Scientist: An aspartate sits in a loop of our target, a B12-binding domain-containing protein from Eubacteriales, with more acidic residues nearby.

The target sequence: MRKVLLGKLGLDAHWRGAAVVAKYLMDKGYEVVYVGNQTPEQMVESAIQEDPSLIGVSMLSGSHILLMSKFMQLLQDKEMKDIPVVLGGTIPKQDKAKLQELGVACVYTPGDSLDTLGDFISGINVNTVNS

The starting nanobody: QVQLVESGGGLVQAGGSLRLSCAASGFTDSIHRMHWYRQAPGKEREWVAAIGTRKGGTHYADSVKGRFTISRDNAKNTVYLQMNSLKPEDTAVYYCNVRAYSRYRGSRKYWGQGTQVTVSA

The predicted pose of the binder on its target:
Amino acid sequence: MRKVLLGKLGLDAHWRGAAVVAKYLMDKGYEVVYVGNQTPEQMVESAIQEDPSLIGVSMLSGSHILLMSKFMQLLQDKEMKDIPVVLGGTIPKQDKAKLQELGVACVYTPGDSLDTLGDFISGINVNTVNS
Amino acid sequence: QVQLVESGGGLVQAGGSLRLSCAASGFTDSIHRMHWYRQAPGKEREWVAAIGTRKGGTHYADSVKGRFTISRDNAKNTVYLQMNSLKPEDTAVYYCNVRAYSRYRGSRKYWGQGTQVTVSA
Repeated sequence: MRKVLLGKLGLDAHWRGAAVVAKYLMDKGYEVVYVGNQTPEQMVESAIQEDPSLIGVSMLSGSHILLMSKFMQLLQDKEMKDIPVVLGGTIPKQDKAKLQELGVACVYTPGDSLDTLGDFISGINVNTVNS
Repeated sequence: QVQLVESGGGLVQAGGSLRLSCAASGFTDSIHRMHWYRQAPGKEREWVAAIGTRKGGTHYADSVKGRFTISRDNAKNTVYLQMNSLKPEDTAVYYCNVRAYSRYRGSRKYWGQGTQVTVSA
């Protein structure tokens, strides 16, 4: 069973997005480890401990570029950039390209369906499935 | 054939030391990270330590910081866990785990069979 680490970066009390994604992934047969609100440092520590196949980040806009820049740099510093990172939340569509430049594999923004996220995650699944 | 072989476990008195080894062989994929986990009877397996294989960055669970040291020998594809100041609560089966990657096969985890560590009062 593939493990997904799911957490929220920053001051985000919004539960609906993360809970919906967690349920969706569990229904698809993933093991979901939800760690709640985390600093970038805490999220990287959880990723080291859990060694997941995918990291899902949920957040509100405002500090998303700053927090994701720090988080992606920490992953690189810890030799964990091999793990794909998906970001979801109230992220402006115009920031999608910048986040992808930081190494975020998929950005789920308002107006995107869960099927779009599911298709992307299924694509990662195929590329990482072994024997 | 991929193999991970742990060794170095045994019986030791509290306050003593042991050095565990995990020899990795048969890998054609790039090894990204090596971990130690442990499982005590009746408990869930817990993470102990990790080391990256490119830069050698090390990480430890809070319960072992300052007492355990993870290291590796690049030439032998071997990771070590030096365990000092051992306590009875360190008693567990210790498992080696490897995360490896190739473009063809993607990312995979491999587990050893474990080595028993018993710390007596």

Colleague: That aspartate is D51, numbering each chain sequentially. Every structure and outcome here is computed, and no binding has been measured. Each design is compared with its parent, the best so far.

Scientist: Is K55R, in the binder's CDR2, worth making?

Colleague: Not for binding; no change is expected. Both side chains are long and positive, and both rest against target E79 while a backbone hydrogen bond holds. K55 stays.

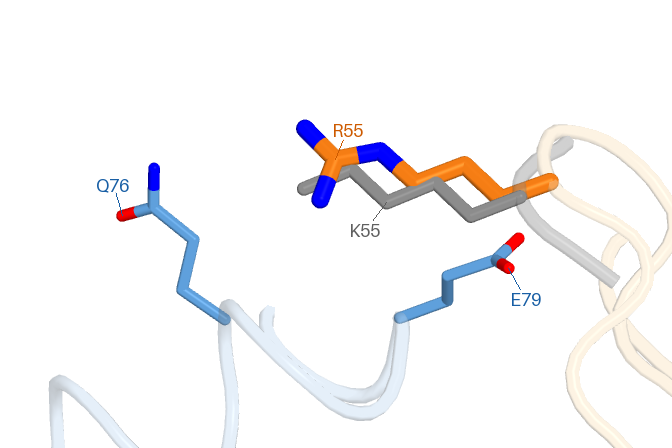
K55R near target Q76 and E79, with the old side chain gray, the new one orange and target residues blue. In every panel, a dashed line is a polar contact in that particular model; the discussion ignores those that don't recur across predictions.

Scientist: How does H35K, in CDR1, affect the favourability of binding?

Colleague: It is predicted to drop sharply. The histidine lies against target D51, whereas lysine yields no reliable bound arrangement. Its charge looks suitable, so perhaps the compact ring's shape matters. We keep H35.

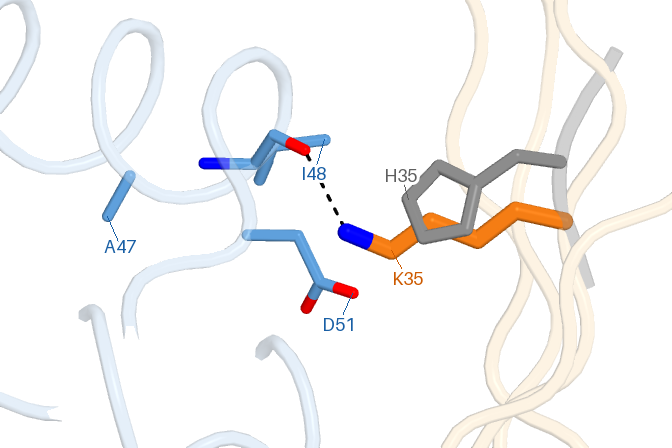
H35K near target A47, I48 and D51.

Scientist: Would G52F, in CDR2, bind any differently?

Colleague: Yes, more strongly, the prediction says. Glycine hardly reaches target E79, while phenylalanine settles against target I48 and M80, plausibly covering a hydrophobic patch. Binder R54 also gains a salt bridge to E79, though binder R33 leaves M80. This becomes the parent.

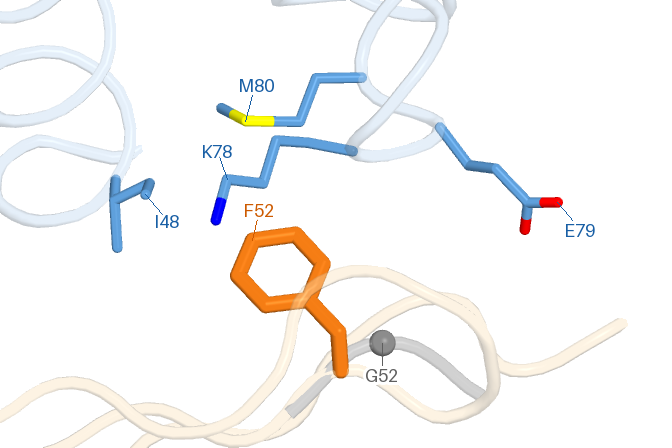
G52F near target I48, K78, E79 and M80.

Scientist: Do F52T and CDR3's R99A together make it stick better?

Colleague: No, predicted binding worsens. Threonine trades the contacts with target I48 and M80 for a hydrogen bond to E79. Alanine gives up arginine's salt bridge to target D51 and hydrogen bonds to the D51 and P52 backbone. The binder shifts, and either mutation could be responsible. Neither is kept.

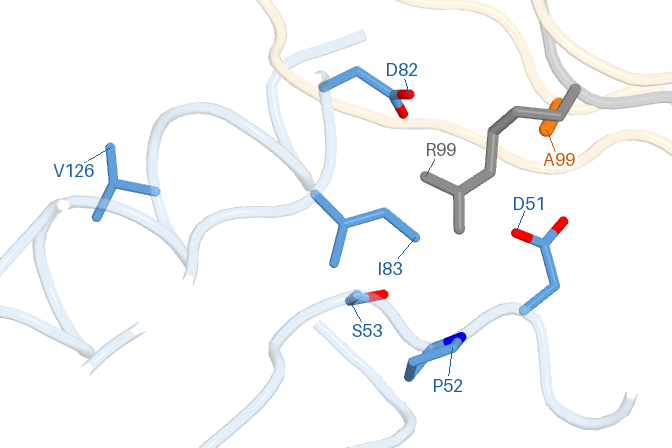
R99A near target D51, P52, D82 and I83.

Scientist: True or false: R99S alone costs some binding.

Colleague: True, a loss is predicted. Serine still hydrogen-bonds to target D51, but the salt bridge goes, the binder moves, and its K109 loses backbone bonds to target N127 and V129. A short neutral group apparently cannot replace arginine's reach and charge, so R99 remains.

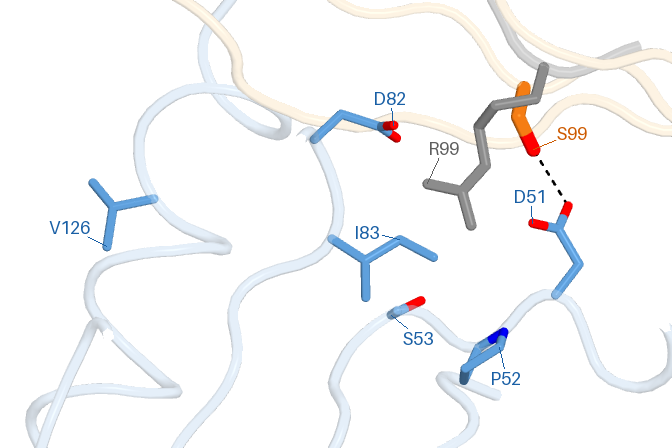
R99S near target D51, P52, D82 and I83.

Scientist: If K109R, in CDR3, were built, would it beat the parent?

Colleague: Most likely, by the prediction. Lysine hydrogen-bonds to the target's D51 backbone. Arginine bonds to the E50 backbone and lies against D51, and binder R33 and R99 also close in on that aspartate. This snugger fit may outweigh the like charge of nearby target K3. We carry it forward.

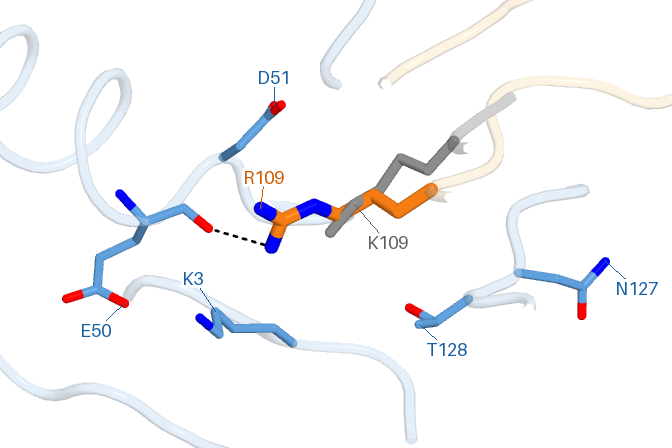
K109R near target K3, E50, D51 and N127.

Scientist: Is R99P with G106Y, both in CDR3, worth trying?

Colleague: Probably not; binding is predicted to fall steeply. Proline abandons arginine's bonds to target D51, and binder R33 loses its salt bridge there as the binder moves. Tyrosine, like glycine, only grazes target N125. Losing R99 fits the earlier result, but the tyrosine may contribute too. We drop both.

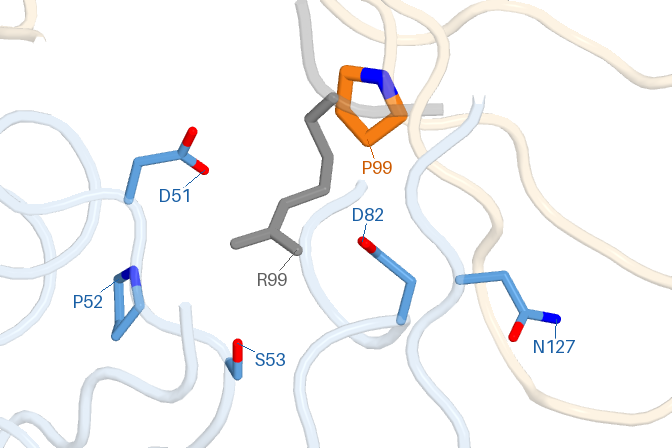
R99P near target D51, P52 and D82.

Scientist: What does K55E do to the favourability of binding?

Colleague: The computed favourability goes far down. Glutamate finds a salt bridge with target K78, but lysine's contacts with target E79 vanish. Since arginine is tolerated here, I suspect a negative charge sits badly beside E79. The parent stands.

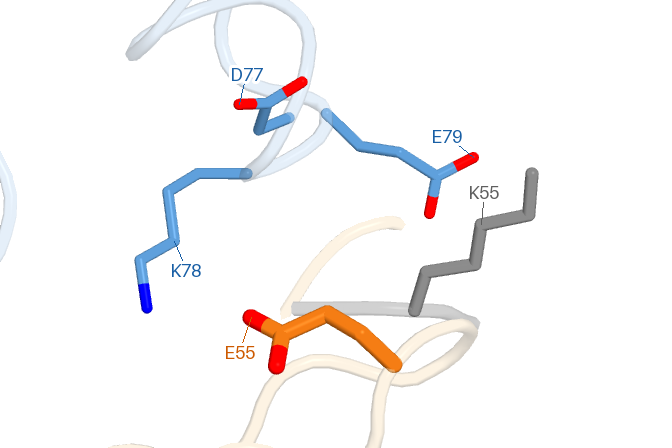
K55E near target D77, K78 and E79.

Scientist: Would R108A, in CDR3, change how it binds?

Colleague: Essentially no, as modelled. Arginine merely brushes target N127 and V129, and alanine rests on N127. The long side chain seems dispensable, but the mutation isn't adopted.

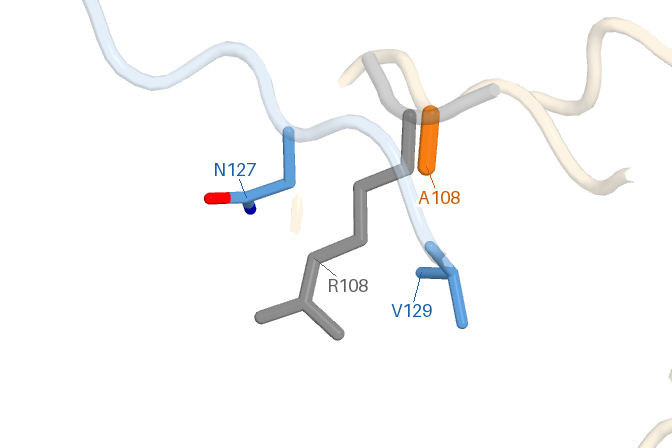
R108A near target N127 and V129.

Scientist: Does H32L in CDR1, with A100S in CDR3, help it stick?

Colleague: Yes, predicted binding improves. Leucine lies against target D82 as histidine does, and neither residue at binder position 100 keeps a steady contact. The contacts don't explain the gain, and neither mutation can take sole credit. Both enter the parent.

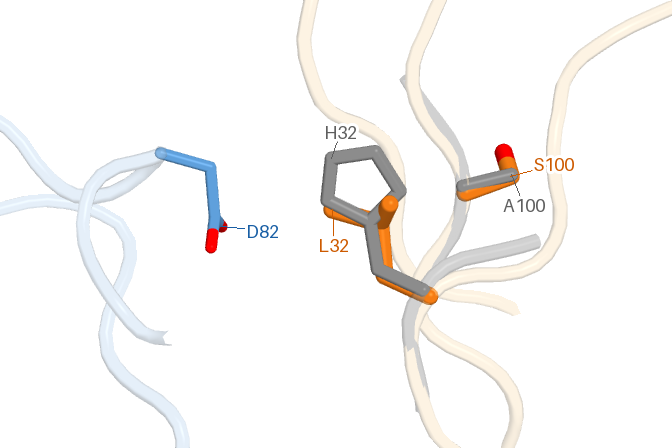
H32L and A100S, with target D82.

Scientist: True or false: R33Y in CDR1 with Y104L in CDR3 costs binding.

Colleague: True, and the predicted loss is large. Arginine forms salt bridges with target D51 and D82, while tyrosine just leans on M80. Leucine gives up the contact with target S131, and the binder shifts. The missing charge is my suspect, though the pair prevents a firm assignment. Neither stays.

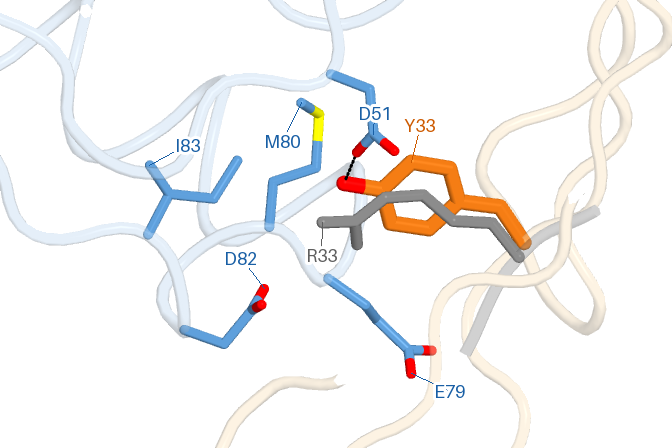
R33Y near target D51, M80 and D82.

Scientist: Would a Y101H variant, changed in CDR3, beat the parent?

Colleague: Probably not; they're predicted to be even. Neither ring touches the target consistently, so there seems little to gain or lose. Y101 stays.

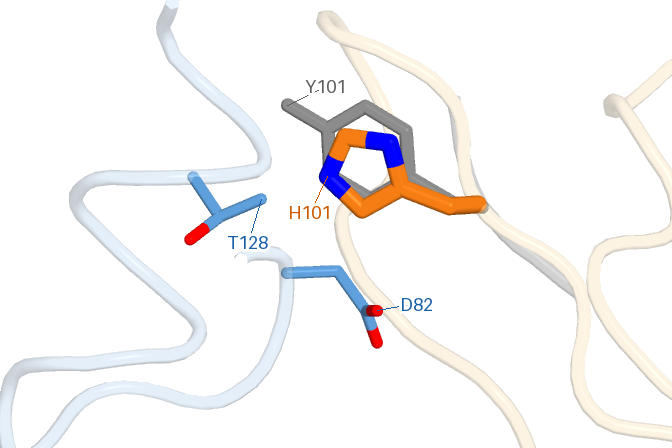
Y101H near target D82 and T128.

Scientist: Is Y104E worth it?

Colleague: Not for binding; no change is expected. Tyrosine's contact with target S131 disappears, and glutamate finds no lasting partner, while binder W111 gains a backbone bond to S131. The tyrosine looks nonessential, which points further toward R33Y in the earlier pair. The parent is unchanged.

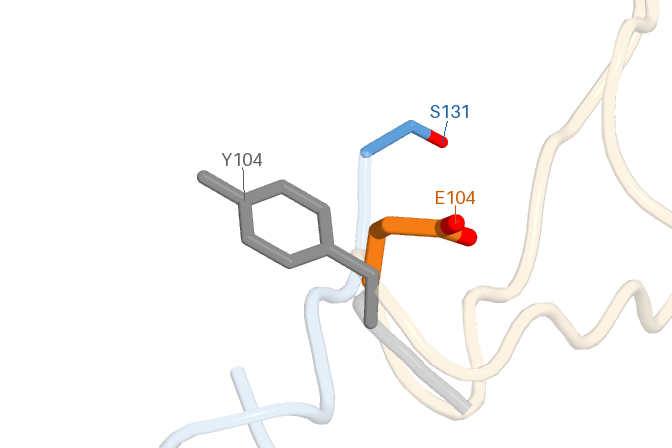
Y104E near target S131.

Scientist: How does R105L, in CDR3, affect the favourability of binding?

Colleague: It is predicted to stay about level. Arginine only skims target T128 and V129. With leucine, the binder shifts and forms backbone bonds to target N125 and S131, yet these bring no clear benefit. We retain R105.

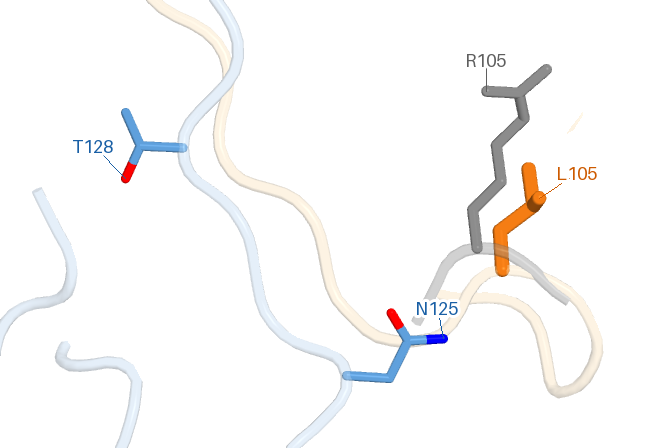
R105L near target N125 and T128.

Scientist: Would L32Y bind differently from the parent?

Colleague: Yes, much more weakly in the prediction. Tyrosine still meets target D82, but the binder moves and its R33 no longer packs against target D51. Histidine and leucine both fit here, so the larger ring may be too bulky. L32 stays.

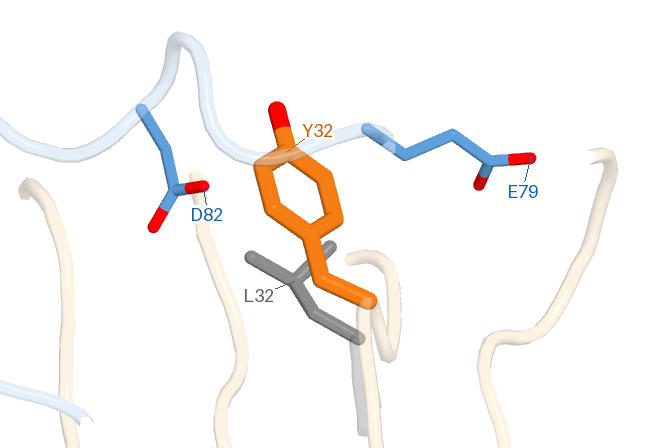
L32Y near target E79 and D82.

Scientist: Do Y104E and R108A together make it stick better?

Colleague: No, predicted binding stays roughly where it is, as with each alone. Glutamate again loses the contact with target S131, and alanine, like arginine, scarcely reaches target V129. Neither is adopted.

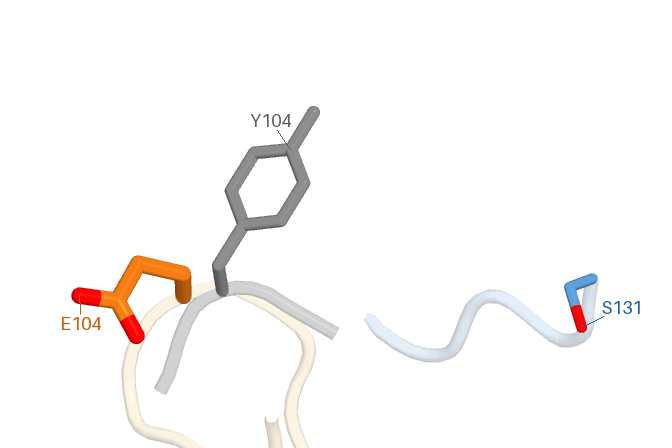
Y104E near target S131.

Scientist: Which design comes out best?

Colleague: The one carrying H32L, G52F, A100S and K109R. It is predicted to bind far better than the start, with a confidently modelled interface.

Its sequence: QVQLVESGGGLVQAGGSLRLSCAASGFTDSILRMHWYRQAPGKEREWVAAIFTRKGGTHYADSVKGRFTISRDNAKNTVYLQMNSLKPEDTAVYYCNVRSYSRYRGSRRYWGQGTQVTVSA

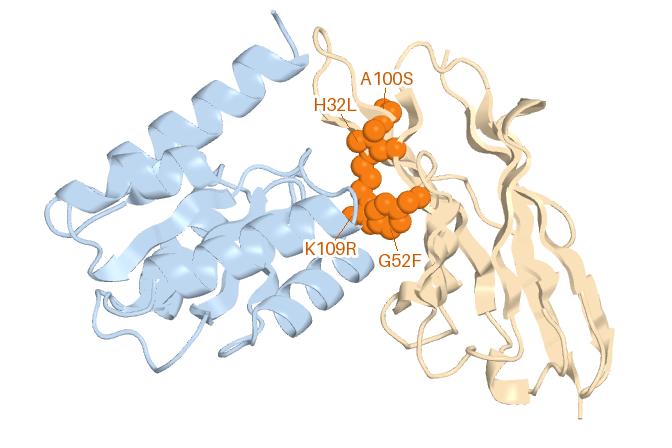
The final complex, with the target pale blue, the binder pale orange and side chains that differ from the start as orange spheres.

Scientist: So what does this target want from a binder?

Colleague: The predictions favor surrounding target D51 with arginines at binder positions 33, 99 and 109 and a histidine at 35, with R33 also reaching target D82. They favor phenylalanine at binder 52 against target I48 and M80, beside the framework's W47, which rests on I48 and Q49. Binder 55 suits lysine or arginine next to target E79, and binder 32 a moderately sized residue such as leucine.

Binder positions 101, 104, 105 and 108 tolerate the substitutions tried. The predictions argue against removing the arginines at 33 and 99, and against lysine at 35, an acid at 55 or a ring as large as tyrosine at 32.